Engineer: This site on a YlxR domain-containing protein from Actinomycetes mixes exposed hydrophobic side chains with acidic and basic ones. How does a minibinder cover the greasy parts while accommodating both kinds of charge?

The target is MRTCVGCRSRAVKSELLRVVAGGAGAERALVPDLDGRLPGRGAYLHPSQGCLDQAERRRAFSRALRAEGPLDDLELRRWLAEHEDRPGRPQRPAGTDEGDTT

The starting binder is PPLQKLKVEAKGKTFVFSAYYDEDNREFTIKDKDLFNSDGYYPVSLAAVKEKDGTYFALFLIVRNKKTGKREIYTSSSGIKLTVLQ

Analyst: All structures and binding effects here are predictions, not experimental findings. At the start, binder Leu59, Phe60, Ile73 and Thr75 cover a patch including target Val31, Leu34 and Leu38, with salt bridges around it. Each step is compared with the reference, the best design so far.

Engineer: What's the likely effect of Ile62→Glu with Ser76→Phe?

Analyst: Likely a large loss in binding. In the reference, Ile62 grazes target Gly23 and Val31, and Ser76 hydrogen-bonds to target Asp35. The variant cannot be placed reliably. A charge beside valine or the missing hydroxyl could be responsible.

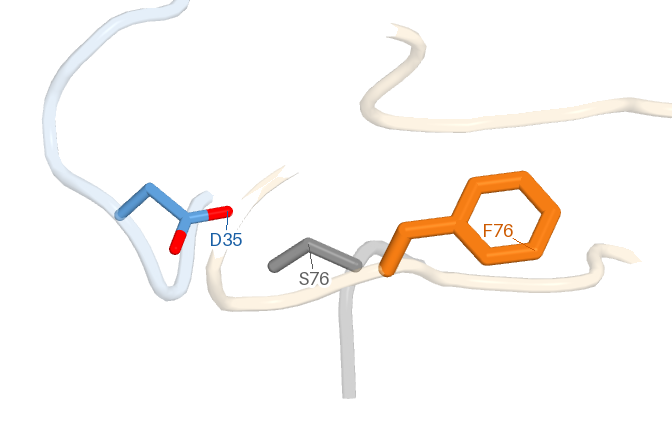
Ser76→Phe near target Asp35, overlaid on the earlier design's pose, with the old side chain gray, the new one orange and the target blue. Dashes in these pictures mark polar contacts in a single prediction; a bond that most other predictions lack is treated as absent in the text.

Engineer: Is Glu72→Asp bad news for binding?

Analyst: Neither good nor bad, by prediction. The shorter acid trades a faint contact with target Glu75 for one with Arg78, retaining its charge. The reference stays.

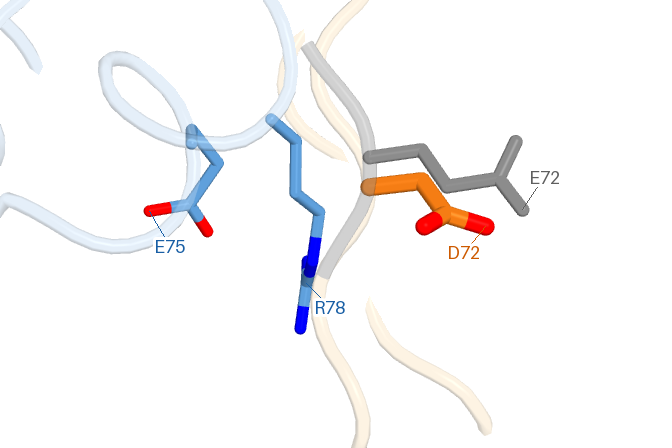
Glu72→Asp with target Glu75 and Arg78.

Engineer: Ser45→Leu: keep or toss?

Analyst: Toss; predicted binding worsens sharply. Serine just reaches target Gly23, and leucine leaves the binding arrangement uncertain. There may be too little room for a bulky group against that backbone.

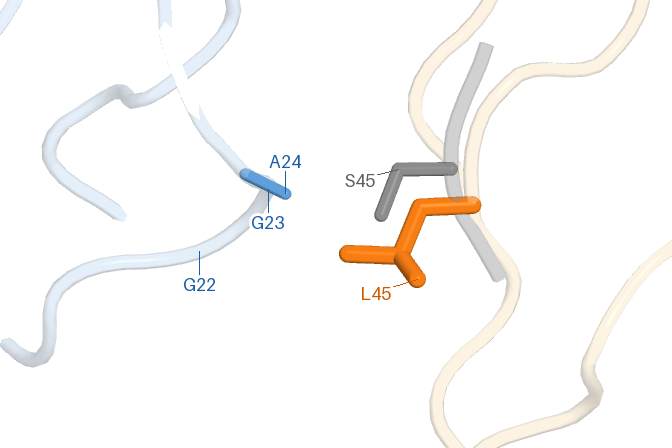
Ser45→Leu with target Gly22, Gly23 and Ala24.

Engineer: What should we expect from Arg26→Tyr?

Analyst: A large predicted loss. Arginine hydrogen-bonds to the backbone of target Arg37 and rests on Pro39. With tyrosine there is no dependable model of the complex, so the cause is unclear.

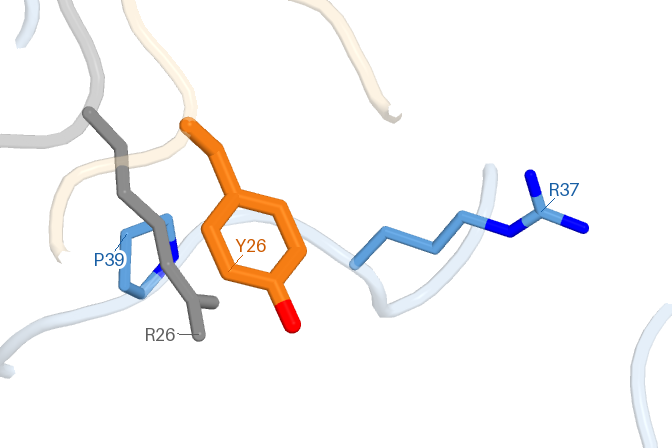
Arg26→Tyr with target Arg37 and Pro39.

Engineer: Does Lys70→Glu with Ser77→Met hurt binding?

Analyst: Yes, it is predicted to. Lys70 lies against the similarly charged target Arg78, and Ser77 brushes target Leu34. Reversing the charge looks attractive, but the variant has no reliable placement, and the mutations' effects cannot be separated.

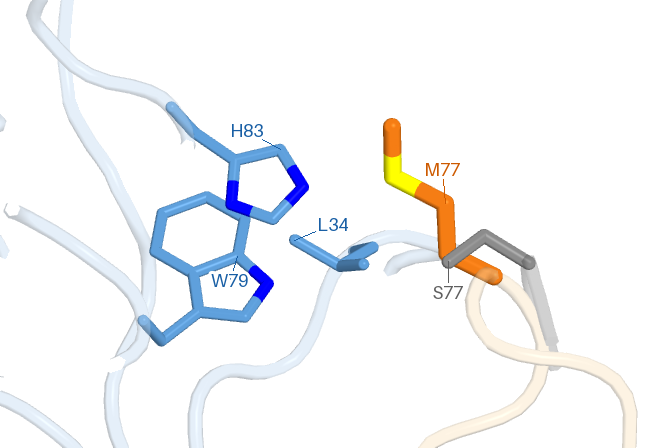
Ser77→Met with target Leu34, Trp79 and His83.

Engineer: Keep or toss Ser76→Asn?

Analyst: Toss; modelled binding weakens. Serine's hydrogen bond to target Asp35 gives way to an uncertain arrangement. Asparagine can also donate hydrogen bonds, so this loop may need serine's short reach.

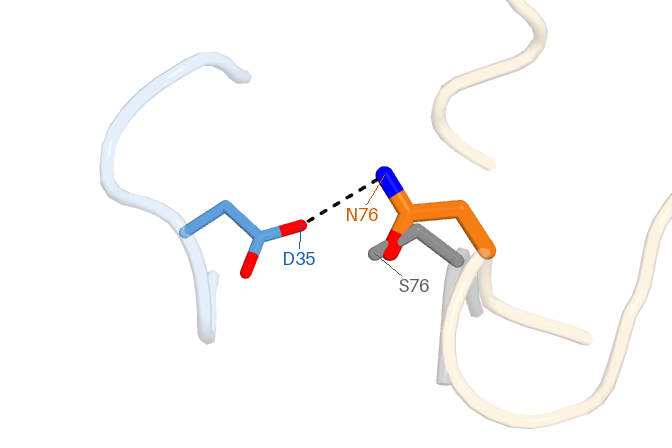
Ser76→Asn with target Asp35.

Engineer: What's the likely effect of Asp24→Lys?

Analyst: A large predicted gain, making this the new reference. Aspartate has no stable target contact, and lysine only skims target Pro39. Elsewhere, binder Lys11 gains a salt bridge to target Glu82 and binder Arg71 a hydrogen bond to the backbone of target Arg28, although binder Arg26 nears the positive target Arg37. The benefit seems indirect.

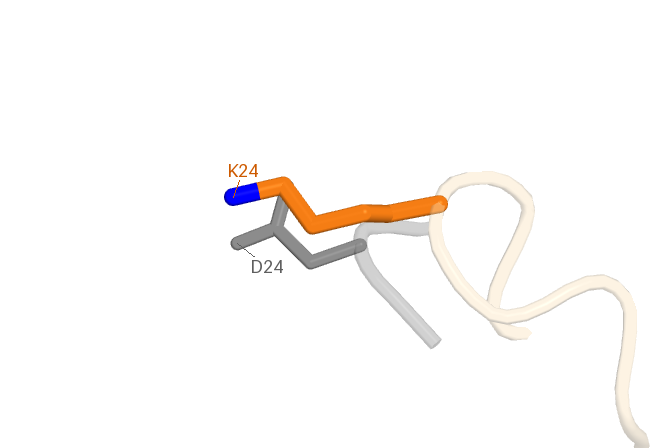
Asp24→Lys, with no target residue close enough to draw.

Engineer: Is Lys24→Arg with Glu72→Leu bad news?

Analyst: Yes, very bad for predicted binding. Position 24 loses its light touch on target Pro39, while leucine grazes target Arg78 as well as Glu75. Binder Val44 loses its packing against target Glu27, and binder Arg71 loses its salt bridge there and its bond to target Arg28. Either mutation could be responsible.

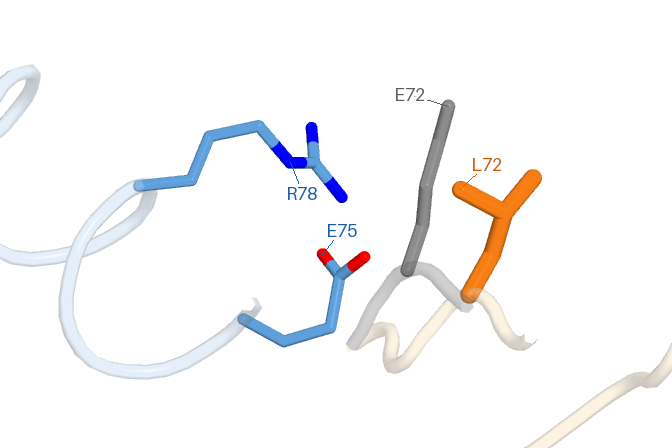
Glu72→Leu with target Glu75 and Arg78.

Engineer: Ser77→Asp: keep or toss?

Analyst: Keep; computed binding improves greatly, and this becomes the reference. Aspartate retains the hydrogen bond that serine now makes to target His83 and adds packing against Leu34. A carboxylate may be a better partner for that histidine, outweighing lost contacts between binder Val44 and target Glu27, and between binder Arg71 and target Arg28.

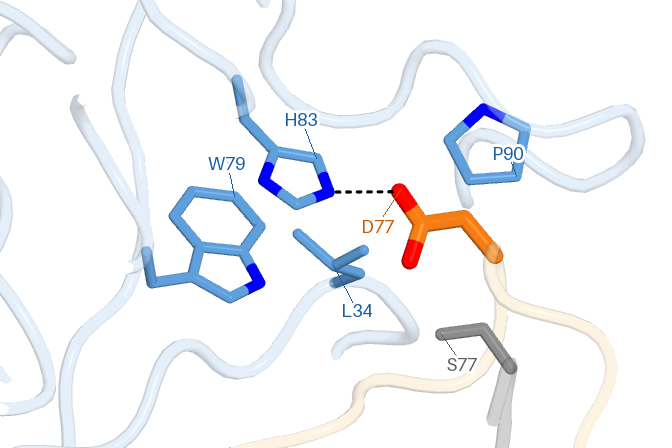
Ser77→Asp with target Leu34, Trp79, His83 and Pro90.

Engineer: What is Asp77→Ile likely to do?

Analyst: Weaken predicted binding substantially. Isoleucine lies against target Leu34 and His83, but its side chain cannot hydrogen-bond. Binder Lys11 also loses its salt bridge. Packing alone appears to be a poor substitute here.

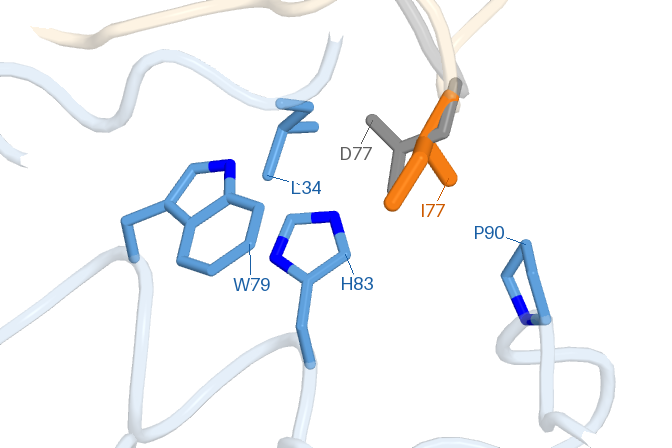
Asp77→Ile with target Leu34, Trp79, His83 and Pro90.

Engineer: Is Ile73→Leu bad for binding?

Analyst: No, the prediction is about level, so isoleucine stays. Both isomers cover target Val31, Pro32 and Glu75. Leucine adds target Trp79 while binder Lys11 loses its salt bridge, possibly an even trade.

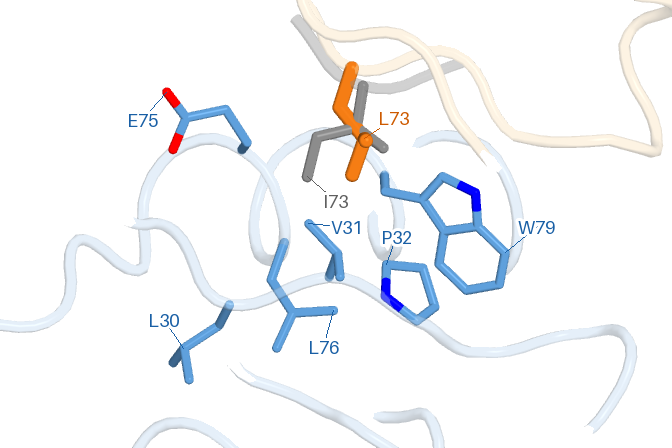
Ile73→Leu with target Val31, Pro32, Glu75 and Trp79 among its neighbours.

Engineer: Keep or toss Asp77→Phe?

Analyst: Toss; expected binding falls steeply. The ring contacts target Leu34, His83 and Pro90 but gives up the His83 hydrogen bond, and binder Ile73 and Thr75 come off target Pro32. Its bulk may disturb the adjoining strand.

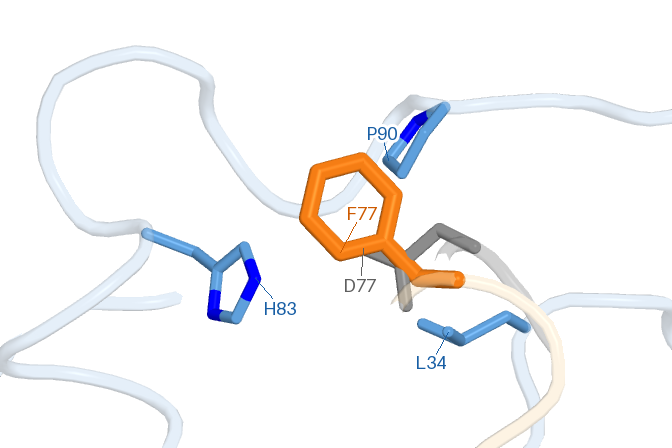
Asp77→Phe with target Leu34, His83 and Pro90.

Engineer: What's the likely effect of Glu72→Lys?

Analyst: A loss in predicted binding. Both residues only graze target Glu75, so lysine gains no salt bridge there, and the one between binder Lys11 and target Glu82 disappears. The local contacts don't explain the loss.

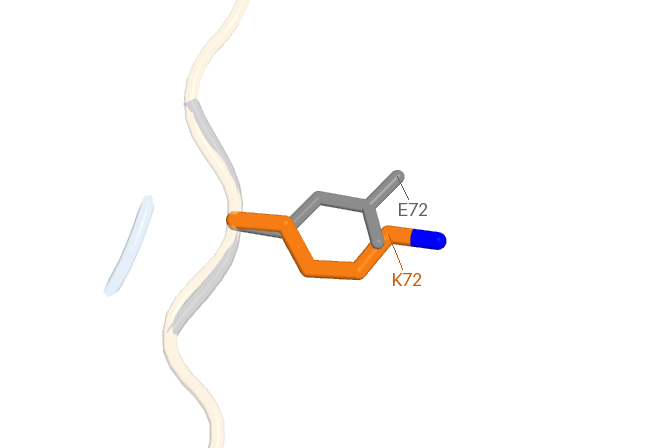
Glu72→Lys, with no target residue close enough to draw.

Engineer: Is Ser45→Ala with Ser78→Asp bad news?

Analyst: No, it's good news for modelled binding, and both enter the reference. Alanine sits more lightly on target Gly23, while position 78, previously without a stable contact, hydrogen-bonds to target His83. Binder Val44 and Phe60 gain packing on target Glu27 and Gly22, respectively. The new bond plausibly helps, but neither mutation is tested alone.

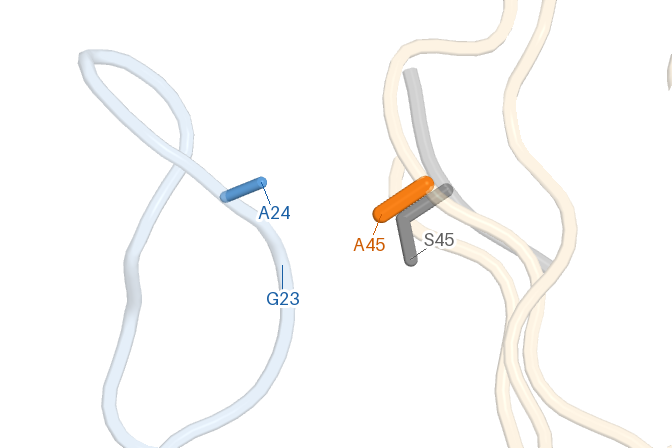
Ser45→Ala with target Gly23 and Ala24.

Engineer: The binder's own Glu27→Leu: keep or toss?

Analyst: Toss; predicted binding is much worse. Glutamate hydrogen-bonds to the backbone of target Gly23, whereas leucine merely brushes it, probably leaving a polar backbone group without its partner.

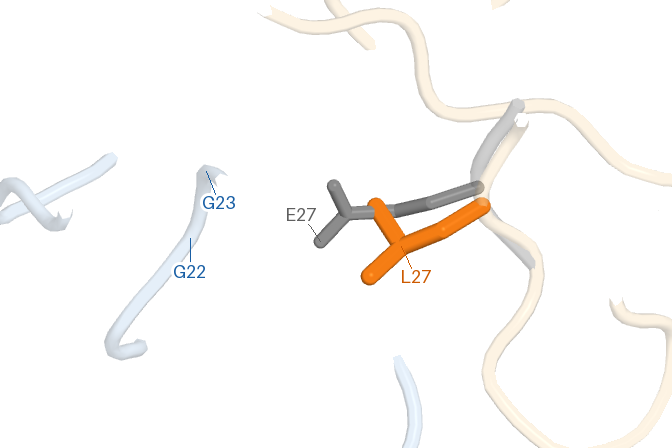
Binder Glu27→Leu with target Gly22 and Gly23.

Engineer: What should we expect from Arg26→Leu?

Analyst: No real change in computed binding, so the reference stands. Leucine still rests on target Pro39. It loses both the backbone hydrogen bond to target Arg37 and the charge repulsion with it, which may cancel out.

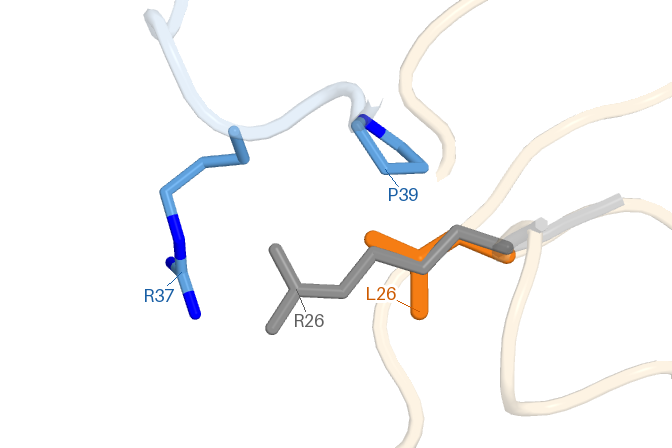
Arg26→Leu with target Arg37 and Pro39.

Engineer: Does Tyr74→Arg with Thr75→Ile hurt binding?

Analyst: Yes, severely, in the prediction. Position 74 goes from no stable contact to grazing target Glu75. Isoleucine preserves threonine's packing on target Pro32, Leu34 and Trp79 but loses the Trp79 hydrogen bond. Binder Arg71 switches its salt bridge from target Glu75 to Asp72, and binder Glu27 loses its bond to target Gly23. The missing hydroxyl is a suspect, though it isn't isolated.

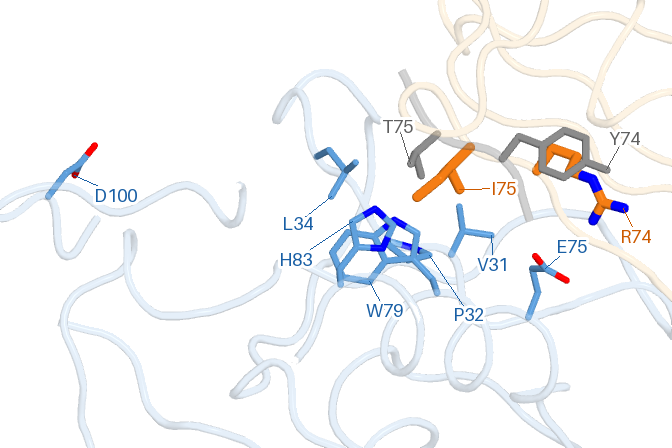
Tyr74→Arg and Thr75→Ile with target residues including Pro32, Leu34, Glu75 and Trp79.

Engineer: Arg26→Tyr on the current reference: keep or toss?

Analyst: Either; predicted binding is essentially unaffected, and arginine stays. Like leucine, tyrosine keeps target Pro39 while shedding both the bond and the repulsion at target Arg37. The same mutation fares far worse in the starting design, so its effect appears to depend on the rest of the binder.

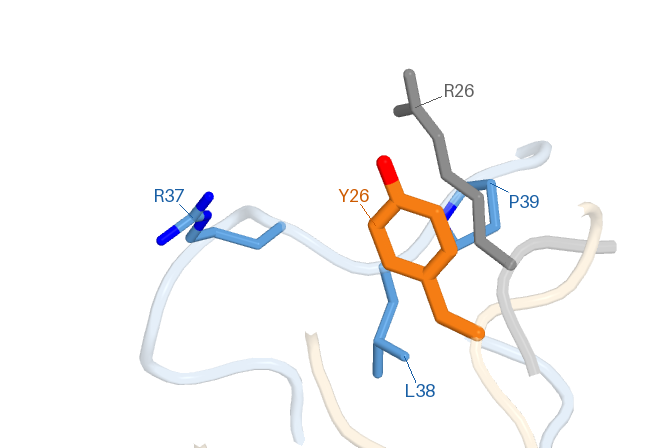
Arg26→Tyr with target Arg37, Leu38 and Pro39.

Engineer: Which design ranks best overall?

Analyst: The one carrying Asp24→Lys, Ser45→Ala, Ser77→Asp and Ser78→Asp. It is predicted to bind far better than the start, with a confidently modelled interface.

Its sequence is PPLQKLKVEAKGKTFVFSAYYDEKNREFTIKDKDLFNSDGYYPVALAAVKEKDGTYFALFLIVRNKKTGKREIYTSDDGIKLTVLQ

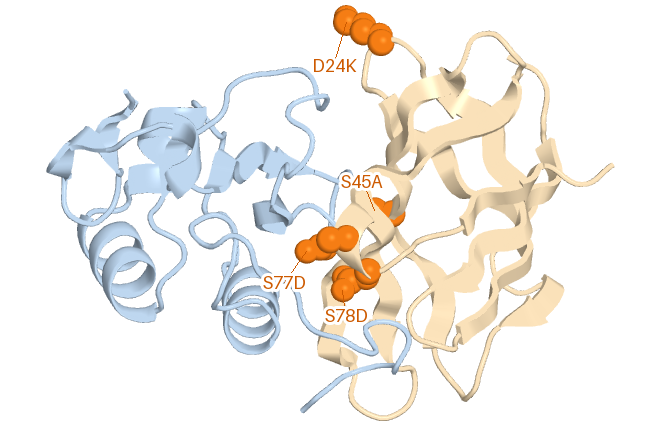
The final complex, with the target pale blue, the binder pale orange and side chains that differ from the start as orange spheres.

Engineer: What does this target want from a binder?

Analyst: The predictions favor a hydrophobic strand surface edged with well-placed polar groups. Binder Leu59, Phe60, Ile62 and Ile73 cover target Val31, Pro32, Leu38 and Trp79, with leucine equally acceptable at 73. Binder Thr75 supplies both packing and a hydrogen bond to target Trp79.

Around that core, they favor binder Ser76 for target Asp35, binder Glu27 for the backbone of target Gly23, and aspartates at 77 and 78, which in the final model meet target Arg86 and His83, respectively. Binder Lys11, Arg64 and Arg71 pair with target glutamates. On the binder, lysine is preferred to aspartate at 24, a small residue suits 45 and an acid suits 72, while 26 tolerates leucine or tyrosine in the final design.

They argue against bulk at 45, lysine at 72, asparagine at 76, and hydrophobic replacements for the hydrogen-bonding side chains at 27 and 77.